A single tryptophan, the only one in the whole target chain, helps form the surface this nanobody is designed to grip. The target is a CARD domain-containing protein from the fish Mastacembelus armatus; CARD domains are small helical modules best known for joining proteins together in cell death and inflammation signaling.

Target sequence: MYVFLILTDQTSWAQFVQDVSEQVLNQLLDSLLQQGVINQEEMESARAETRADRARAVIDTVRRKGTEASSVLIDSLCQLDPHVFQNLGPDVK

Starting nanobody sequence: QVQLQESGGGLVQAGGSLRLSCAASGSISLAVVSGWYRQAPGKEREFVATITNRGSINYADSVKGRFTISRDNAKNTVYLQMNSLKPEDTAVYYCAVLYLDPSHNNRPKLYWGQGTQVTVSS

A model of the two together, with the target as the first chain:
């Protein structure tokens, strides 16, 4: 139980990094810039990374900006790729 | 700790309707994503529907147009209205909610209910 909860917490963000496509990630960055969650410098820094590093950088930047920014990220992701949360967490069986 | 309790499952004939409820012990308005998943015997768990706290709604293609997800923040409850039910909708339905933990740098915390059985007969 305890170990399961810890892994689920870590796996949710790691699963996002693993599953997000290049196209969705770029559209997400555009949406976050348009909504004012990230600025132009943060956008340019993210675009210089490989796909996996870019996804990780986006997560880290948004998480540090607070809960509302993180809600915008998750909502934007749900609009752009509704299947990314299809396998949330471990098997509930 | 958040606890989720599903209800509203049961036996229904094809073409019928059911409404599932998921009562949360914490405020549902703080859940960034709430959703329903289902698992039929011998199959993997399947996404059914999600709703975000900002109003984005998604459905699996197999249920689109027949199922409706909603939430009632005053009752801390997430609903799944299931219309035009088919035998292939037979499964255990699970509620899930995703919270962000601000005391742990907005780390996501995912909670699951115990499940409620839905059986659709021919």
């Amino acid at each position: 139980m305890y170990v399961f909860l810890i892994l689920t917490d870590q796996t949710s963000w790691a699963q996002f990094v693993q599953d997000v496509s290049e196209q969705v990630l770029n559209q997400l960055l555009d949406s976050l810039l348009q909504q004012g969650v990230i600025n132009q410098e943060e956008m340019e820094s993210a675009r210089a990374e490989t796909r996996a590093d870019r996804a990780r950088a986006v997560i880290d930047t948004v998480r540090r900006k607070g809960t509302e920014a993180s809600s915008v990220l998750i909502d934007s992701l749900c609009q752009l790729d509704p299947h990314v949360f299809q396998n949330l967490g471990p098997d509930v069986k | 700790q958040v606890q989720l309790q599903e209800s509203g499952g049961g036996l229904v004939q094809a073409g019928g309707s059911l409404r599932l409820s998921c009562a949360a012990s914490g405020s549902i308005s703080l859940a960034v994503v709430s959703g329903w998943y289902r698992q039929a015997p011998g199959k993997e768990r399947e996404f059914v529907a999600t709703i975000t706290n900002r109003g984005s709604i998604n459905y699996a293609d197999s249920v689109k147009g027949r199922f409706t997800i909603s939430r009632d923040n005053a009752k801390n409850t997430v609903y799944l209205q299931m219309n035009s039910l088919k035998p292939e909708d037979t499964a255990v339905y699970y509620c899930a909610v995703l919270y962000l933990d601000p005391s742990h740098n907005n780390r996501p915390k995912l909670y699951w209910g115990q499940g409620t059985q839905v059986t659709v007969s021919s």

The tryptophan is Trp13. Near it runs a helical stretch that includes Thr67, Ser70, Ser71, Ile74, Asp75, Cys78 and Gln79, and beyond that lie loop residues such as Pro82, Phe85 and Leu88. In the starting model, CDR3 meets Trp13 and the first part of the helical stretch, CDR2 gathers around Asp75, and framework residues reach Phe85 and Leu88. Binder residues are numbered straight along the chain, not by an antibody scheme.

Everything here is computed: a model predicts the structures, and its view of the interface, not a laboratory assay, decides each outcome. Whether any of these designs really binds is unknown. Each mutant carries one mutation and is compared with the parent, the best design so far.

Can a full positive charge replace a histidine in CDR3? The mutation is His104Arg. In the parent, His104 only grazes the target's Arg63.

Prediction: neutral. Arg104 also does no more than graze Arg63. Elsewhere, the binder's Leu98 gains contact with target Leu7, while Arg107 loses some of its contact with Asp9. Nothing in these contacts points clearly to a gain or a loss. The parent stays as it was.

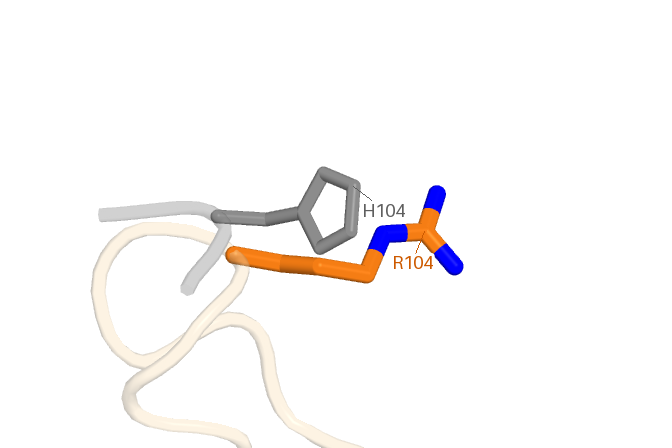
Close-up of His104Arg, with the old side chain in gray and the new one in orange; target residues are shown in blue in these views, but none is close enough to be drawn here. Dashes in these pictures mark polar contacts in a single prediction; some don't hold up in repeat predictions, and the text doesn't count them.

What happens when a greasy CDR3 residue becomes small and polar? Leu110Ser tests this near the end of the loop, where Leu110 rests against target residues Thr8 and Leu88.

Prediction: no real change in binding. Ser110 has only marginal contact with Leu88, Gly89 and Pro90. Around it, Phe47 trades Gln86 for Pro82, and Tyr37 loses its hydrogen bond to the backbone of Phe85, while Leu98 picks up Leu88. The likely reading is that these small gains and losses offset one another. The mutation is not carried forward.

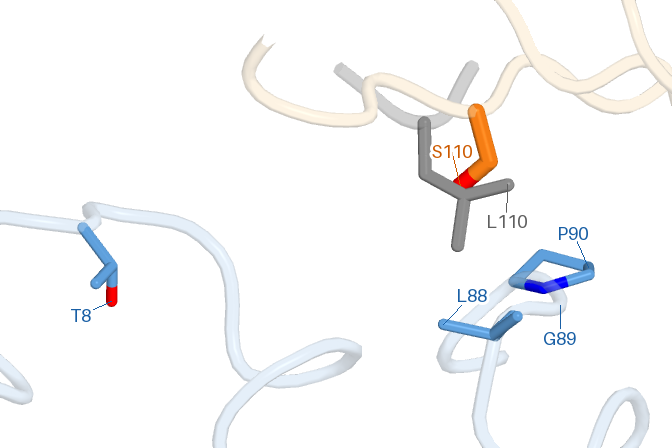
Close-up of Leu110Ser, with target residues Thr8, Leu88, Gly89 and Pro90.

Does one extra methyl group matter in CDR2? Ser56Thr keeps the hydroxyl and adds a little bulk. Ser56 hydrogen-bonds to Asp75 and Gln79 of the target.

Prediction: the mutation is beneficial, by a plain margin. Thr56 keeps both hydrogen bonds and also lies against Cys78 and Gln79. The added methyl probably helps by filling space beside the helix without costing the polar contacts. Thr56 becomes part of the new parent.

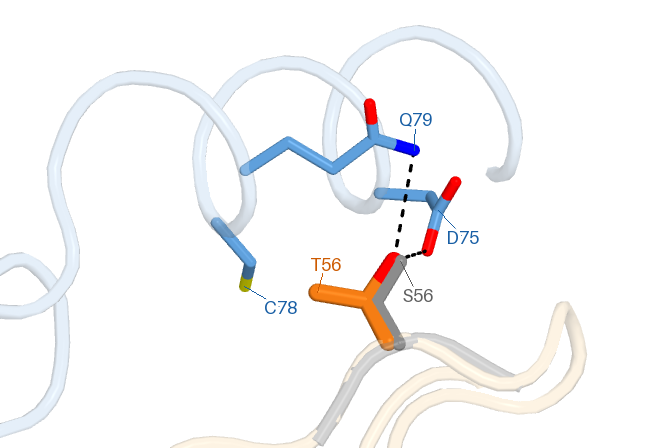
Close-up of Ser56Thr, with target residues Asp75, Cys78 and Gln79.

Can a hydrophobic side chain take over from an amide at the end of CDR2? The mutation is Asn58Ile. Asn58 hydrogen-bonds to the backbone of Cys78 and touches Pro82.

Prediction: Asn58Ile is predicted to impair binding. Ile58 touches Gln79 and Pro82, but the hydrogen bond is gone, and the whole binder shifts on the target. Tyr37 also loses its hydrogen bond to the backbone of Phe85. A likely cause is that isoleucine's side chain cannot form the polar link that asparagine made. The parent keeps Asn58.

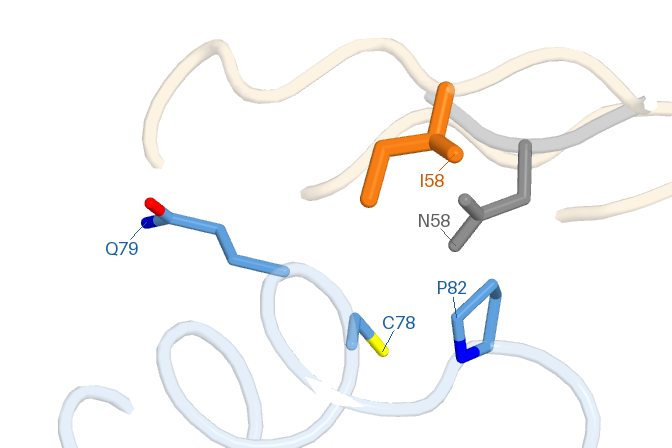
Close-up of Asn58Ile, with target residues Cys78, Gln79 and Pro82.

Would a negative charge in CDR3 suit a neighbor as positive as Arg63? Asn105Glu puts one there. In the parent, it is the backbone of Asn105, not its side chain, that hydrogen-bonds to Arg63.

Prediction: the mutant scores level with the parent. Glu105 makes only slight contact with Trp13 and Arg63, and no salt bridge to Arg63 appears. Arg54 does gain a salt bridge with target Glu68, and Trp112 gains contact with Gly89. These may make up for the weakened local contact. Asn105 remains.

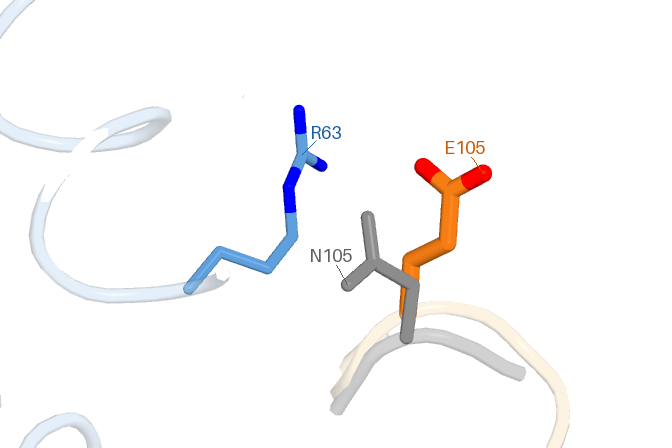
Close-up of Asn105Glu, with target residue Arg63.

How much does the next residue depend on its amide? Asn106Thr swaps it for a shorter, branched side chain. Asn106 hydrogen-bonds to Thr67 and to the backbone of Arg63 and Gly66, and it lies against Gly66 and Thr67.

Prediction: the effect is neutral. Thr106 still lies against Gly66 and Thr67 but shows none of those hydrogen bonds. Leu98 gains Phe4 and Leu100 gains Ser71. The kept packing, with this help from nearby leucines, may balance the lost polar contacts. The parent is unchanged.

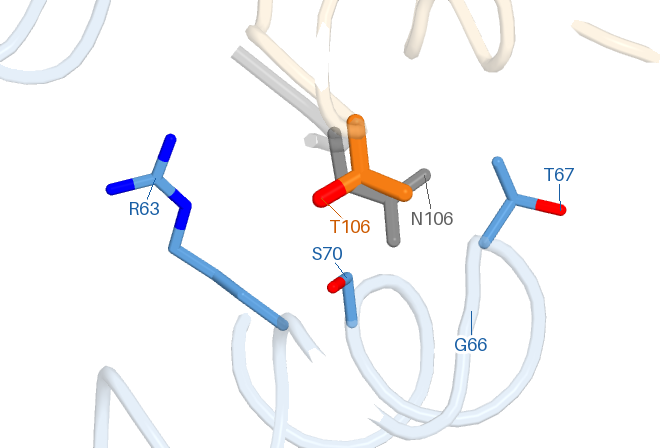
Close-up of Asn106Thr, with target residues Arg63, Gly66, Thr67 and Ser70.

Is a hydrophobic residue needed in CDR1? Val32Ser replaces one that rests against Ser71 and Ile74.

Prediction: binding is expected to stay about the same. Ser32 gives up the packing and forms a hydrogen bond to Ser71 instead. One kind of contact seems to pay for the other, which is plausible where a polar serine and a greasy isoleucine sit side by side. Val32 stays.

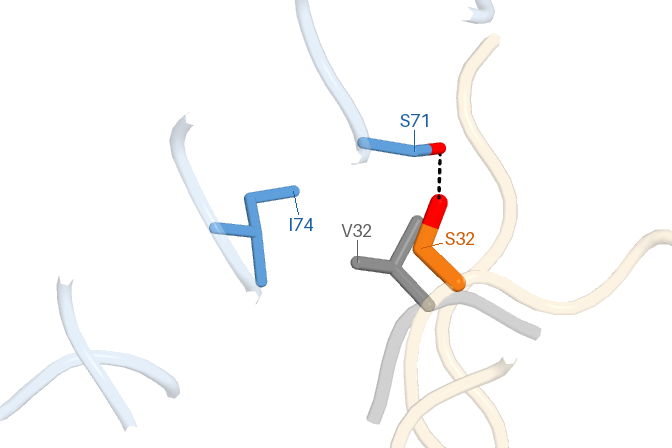
Close-up of Val32Ser, with target residues Ser71 and Ile74.

Does it matter which positive side chain CDR2 offers? The mutation is Arg54Lys. Arg54 lies against Val72 and Asp75.

Prediction: neither favorable nor unfavorable. Lys54 keeps those two neighbors, adds Ser71 and forms a salt bridge with Glu68. Both residues carry a positive charge beside an acidic part of the target, which may be why they score alike. The new salt bridge brings no computed advantage, and Arg54 is retained.

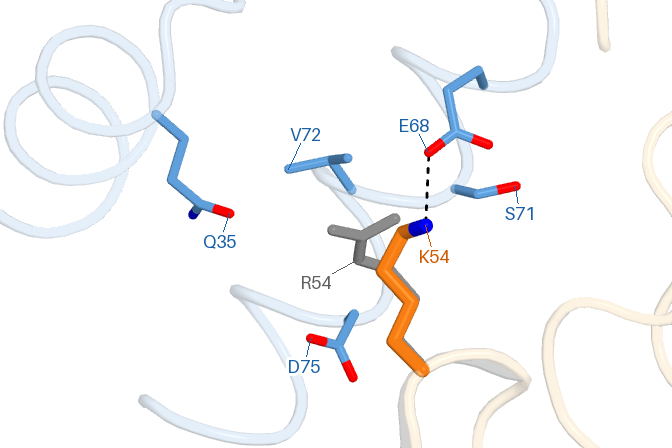
Close-up of Arg54Lys, with target residues Gln35, Glu68, Ser71, Val72 and Asp75.

What if position 56 keeps its shape but loses its hydroxyl? Thr56Val asks exactly that, since the two side chains are nearly the same size. Thr56 hydrogen-bonds to Asp75 and Gln79 and lies against Cys78 and Gln79.

Prediction: strongly deleterious, far below the parent. The model no longer settles on a placement it trusts, so no new contacts can be read. Valine cannot hydrogen-bond through its side chain, and leaving Asp75 and Gln79 without those partners is the likely problem. Thr56 stays.

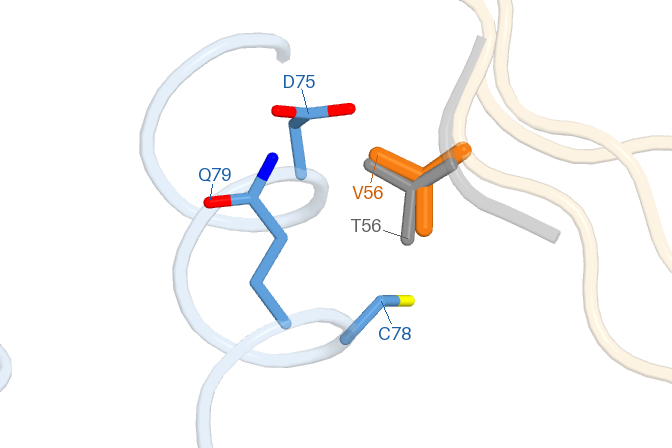
Close-up of Thr56Val, with target residues Asp75, Cys78 and Gln79.

Is there room for a slightly larger hydrophobic residue in CDR1? Val33Ile adds one carbon to a side chain that rests against Phe85.

Prediction: the mutant scores about the same as its parent. Ile33 keeps Phe85 and also reaches Ile74, while Trp112 gains Val92. The extra greasy contact fits the chemistry of the spot, but it may simply be too small to register. Val33 is kept.

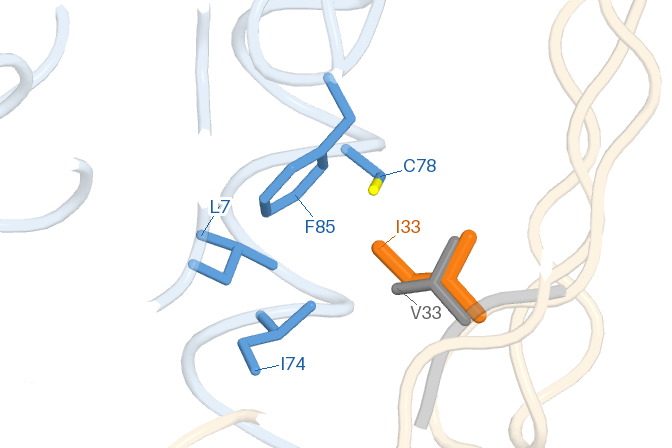
Close-up of Val33Ile, with target residues Leu7, Ile74, Cys78 and Phe85.

What suits the neighborhood of Trp13 better, a rigid proline or a flexible leucine? Pro108Leu makes the exchange in CDR3, where Pro108 rests against that tryptophan.

Prediction: the predicted effect is positive, and plainly so. Leu108 rests against Trp13 just as proline did, so the contacts alone do not explain the gain. Leucine's larger hydrophobic side chain may suit the aromatic surface better. Leu108 joins Thr56 in the parent.

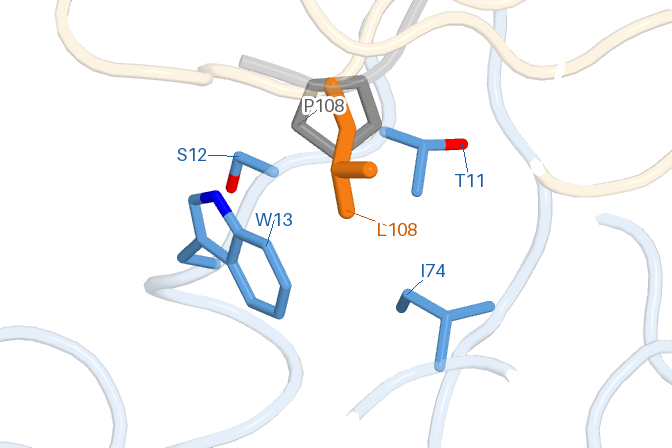
Close-up of Pro108Leu, with target residues Thr11, Ser12, Trp13 and Ile74.

Does a longer amide do anything for position 106? Asn106Gln adds one carbon to the side chain. In this parent, the backbone of Asn106 hydrogen-bonds to Trp13, while its side chain hydrogen-bonds to the backbone of Arg63 and lies against Thr67.

Prediction: Asn106Gln is predicted to improve binding by a plain margin. The backbone link to Trp13 survives. The side chain now hydrogen-bonds to Thr67 and lies against Arg63, Gly66, Thr67 and Ser70, and Leu100 gains Ser71. Greater length with the polar end kept is the likely advantage. Gln106 enters the parent, alongside Thr56 and Leu108.

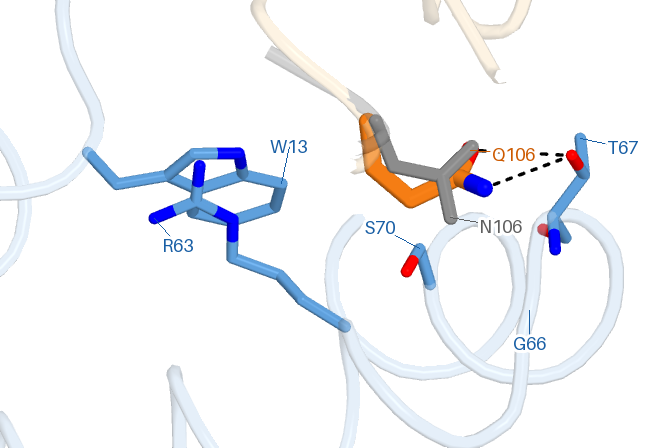
Close-up of Asn106Gln, with target residues Trp13, Arg63, Gly66, Thr67 and Ser70.

Can a polar ring stand in for a leucine in the middle of the CDR3 contact? The mutation is Leu100His. Leu100 lies against Thr67, Ser70, Ser71 and Ile74.

Prediction: computed to be unfavorable. His100 hydrogen-bonds to the backbone of Thr67 but keeps only Thr67 among its packing partners. The binder shifts, and the backbone hydrogen bonds from Asn105 to Arg63 and from Gln106 to Trp13 disappear. Losing the greasy contact with Ile74 is a likely part of the cost. Leu100 stays.

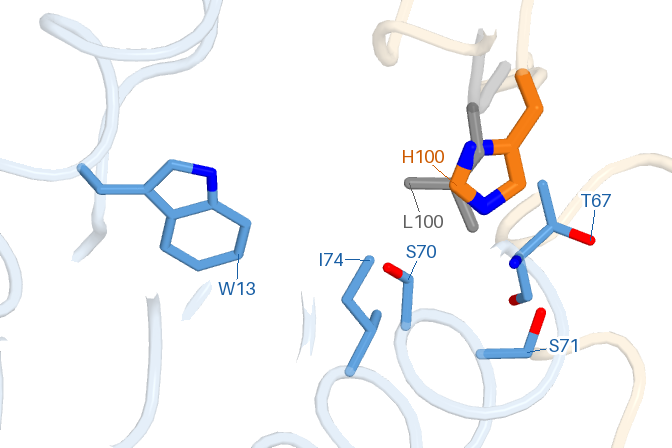
Close-up of Leu100His, with target residues Trp13, Thr67, Ser70, Ser71 and Ile74.

Does a glycine in CDR2 need to stay a glycine? Gly55Glu adds a long, negatively charged side chain where Gly55 only brushes Asp75.

Prediction: the outcome is neutral. Glu55 finds no steady contact with the target. A side chain that engages nothing would be expected to change little, even with an acidic residue nearby. The parent keeps its glycine.

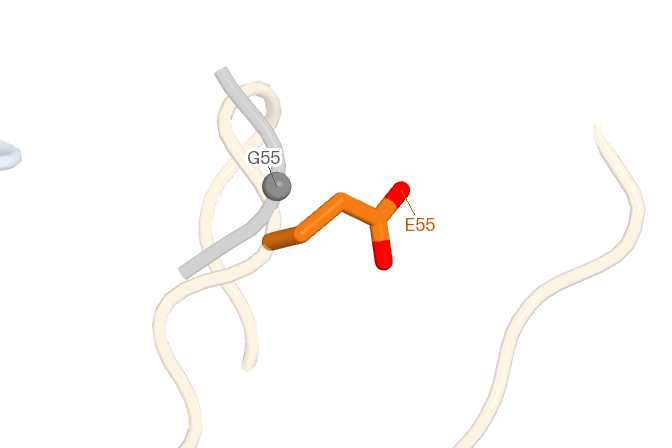
Close-up of Gly55Glu, with no target residue close enough to be drawn.

And what about a negative charge at position 104? His104Asp is the mutation, and His104 still only grazes Arg63.

Prediction: the mutant scores below the parent. Asp104 has no steady contact with the target. Arg45 gains a hydrogen bond to the backbone of Leu88, while Gln106 loses its contact with Ser70. These changes do not account for the result, since a negative charge near Arg63 might have been expected to help. His104 remains.

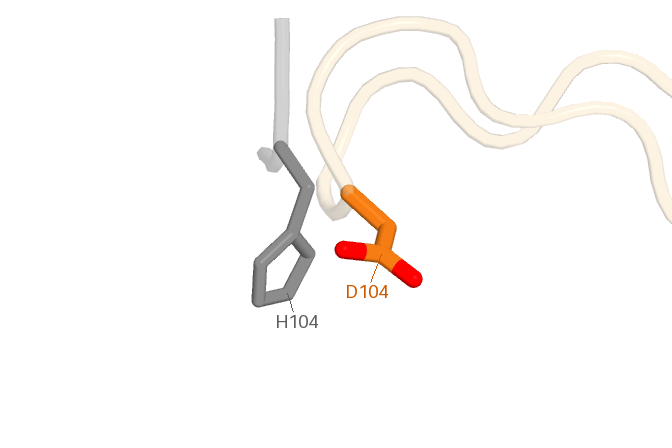
Close-up of His104Asp, with no target residue close enough to be drawn.

If position 100 is hydrophobic, can it also be aromatic? Leu100Phe brings in a larger, flat side chain. Leu100 lies against Thr67, Ser70, Ser71 and Ile74.

Prediction: negative, with binding predicted to be weaker. Phe100 keeps Thr67, Ser70 and Ser71 but loses Ile74. The pose shifts, and the backbone hydrogen bonds from Asn105 and Gln106 vanish, as does the one from Gln106 to Thr67. The bulkier ring probably fits less well in the space leucine fills. The parent holds on to Leu100.

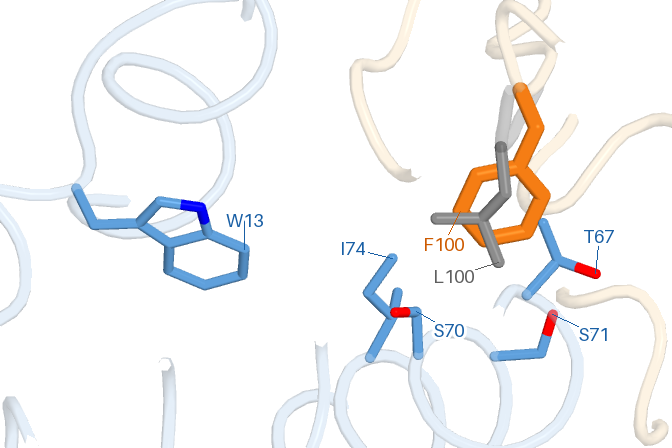
Close-up of Leu100Phe, with target residues Trp13, Thr67, Ser70, Ser71 and Ile74.

Does the branching of a hydrophobic side chain matter at position 110? Leu110Ile keeps the same atoms in a different arrangement. In this parent, Leu110 rests against Leu7.

Prediction: no meaningful difference. Ile110 rests against Leu7 as well. With size, greasiness and partner all retained, a similar score is unsurprising. Leu110 stays in place.

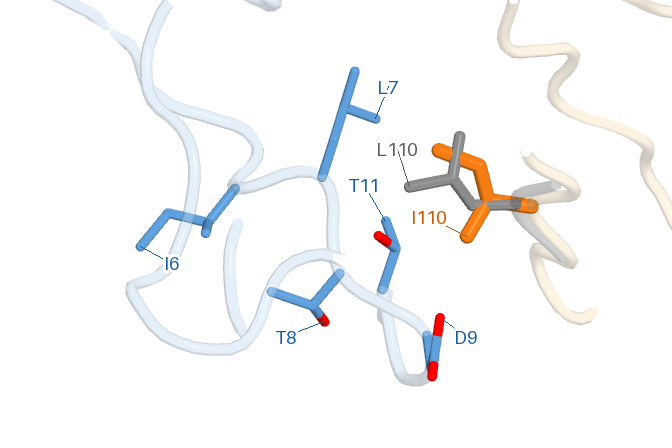
Close-up of Leu110Ile, with target residues Ile6, Leu7, Thr8, Asp9 and Thr11.

The best design overall is therefore the parent carrying Ser56Thr/Pro108Leu/Asn106Gln. It is predicted to be far better than the starting nanobody, though the model is only moderately confident in its interface.

Final nanobody sequence: QVQLQESGGGLVQAGGSLRLSCAASGSISLAVVSGWYRQAPGKEREFVATITNRGTINYADSVKGRFTISRDNAKNTVYLQMNSLKPEDTAVYYCAVLYLDPSHNQRLKLYWGQGTQVTVSS

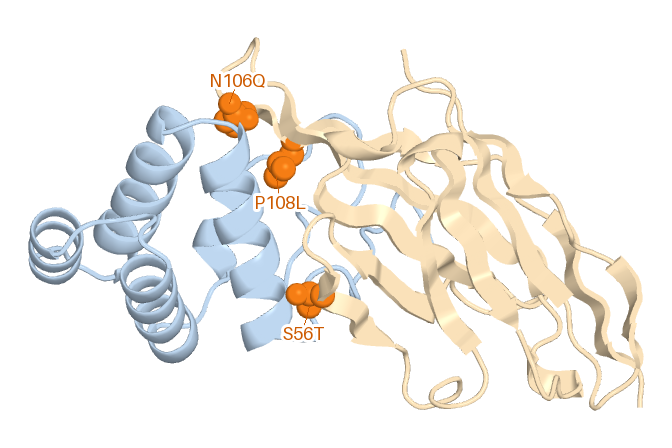
The whole final complex, with the target in pale blue, the binder in pale orange, and the side chains that differ from the start as orange spheres.

What does this target want from a binder? The predictions favor a polar CDR2 facing Asp75, Cys78 and Gln79. Position 56 has the clearest demand: a hydroxyl to hydrogen-bond with Asp75 and Gln79, preferably with threonine's extra methyl. Serine scores lower, and valine far lower. Position 58 favors asparagine, which can reach the backbone of Cys78; isoleucine is best avoided.

In CDR3, position 100 favors leucine against the Thr67 to Ile74 stretch. Histidine and phenylalanine both lose Ile74 and shift the pose. Position 106 favors a long, uncharged polar side chain, with glutamine above asparagine; threonine only matched asparagine, in an earlier parent. Position 108, beside Trp13, favors leucine over proline, for reasons the contacts leave open. At position 104, histidine and arginine score alike, but aspartate is one to avoid, again without a clear cause.

Other positions look more forgiving. Val32, Val33, Gly55, Asn105 and Leu110 each accept the replacements tried, and position 54 accepts either arginine or lysine, though no uncharged residue was tested there. A new contact is not automatically a gain: the salt bridge from Lys54 to Glu68 changes nothing overall. The predictions favor keeping the hydrogen bonds around Asp75 and Cys78, keeping leucine against Ile74, and adding length or bulk where the existing contacts survive it.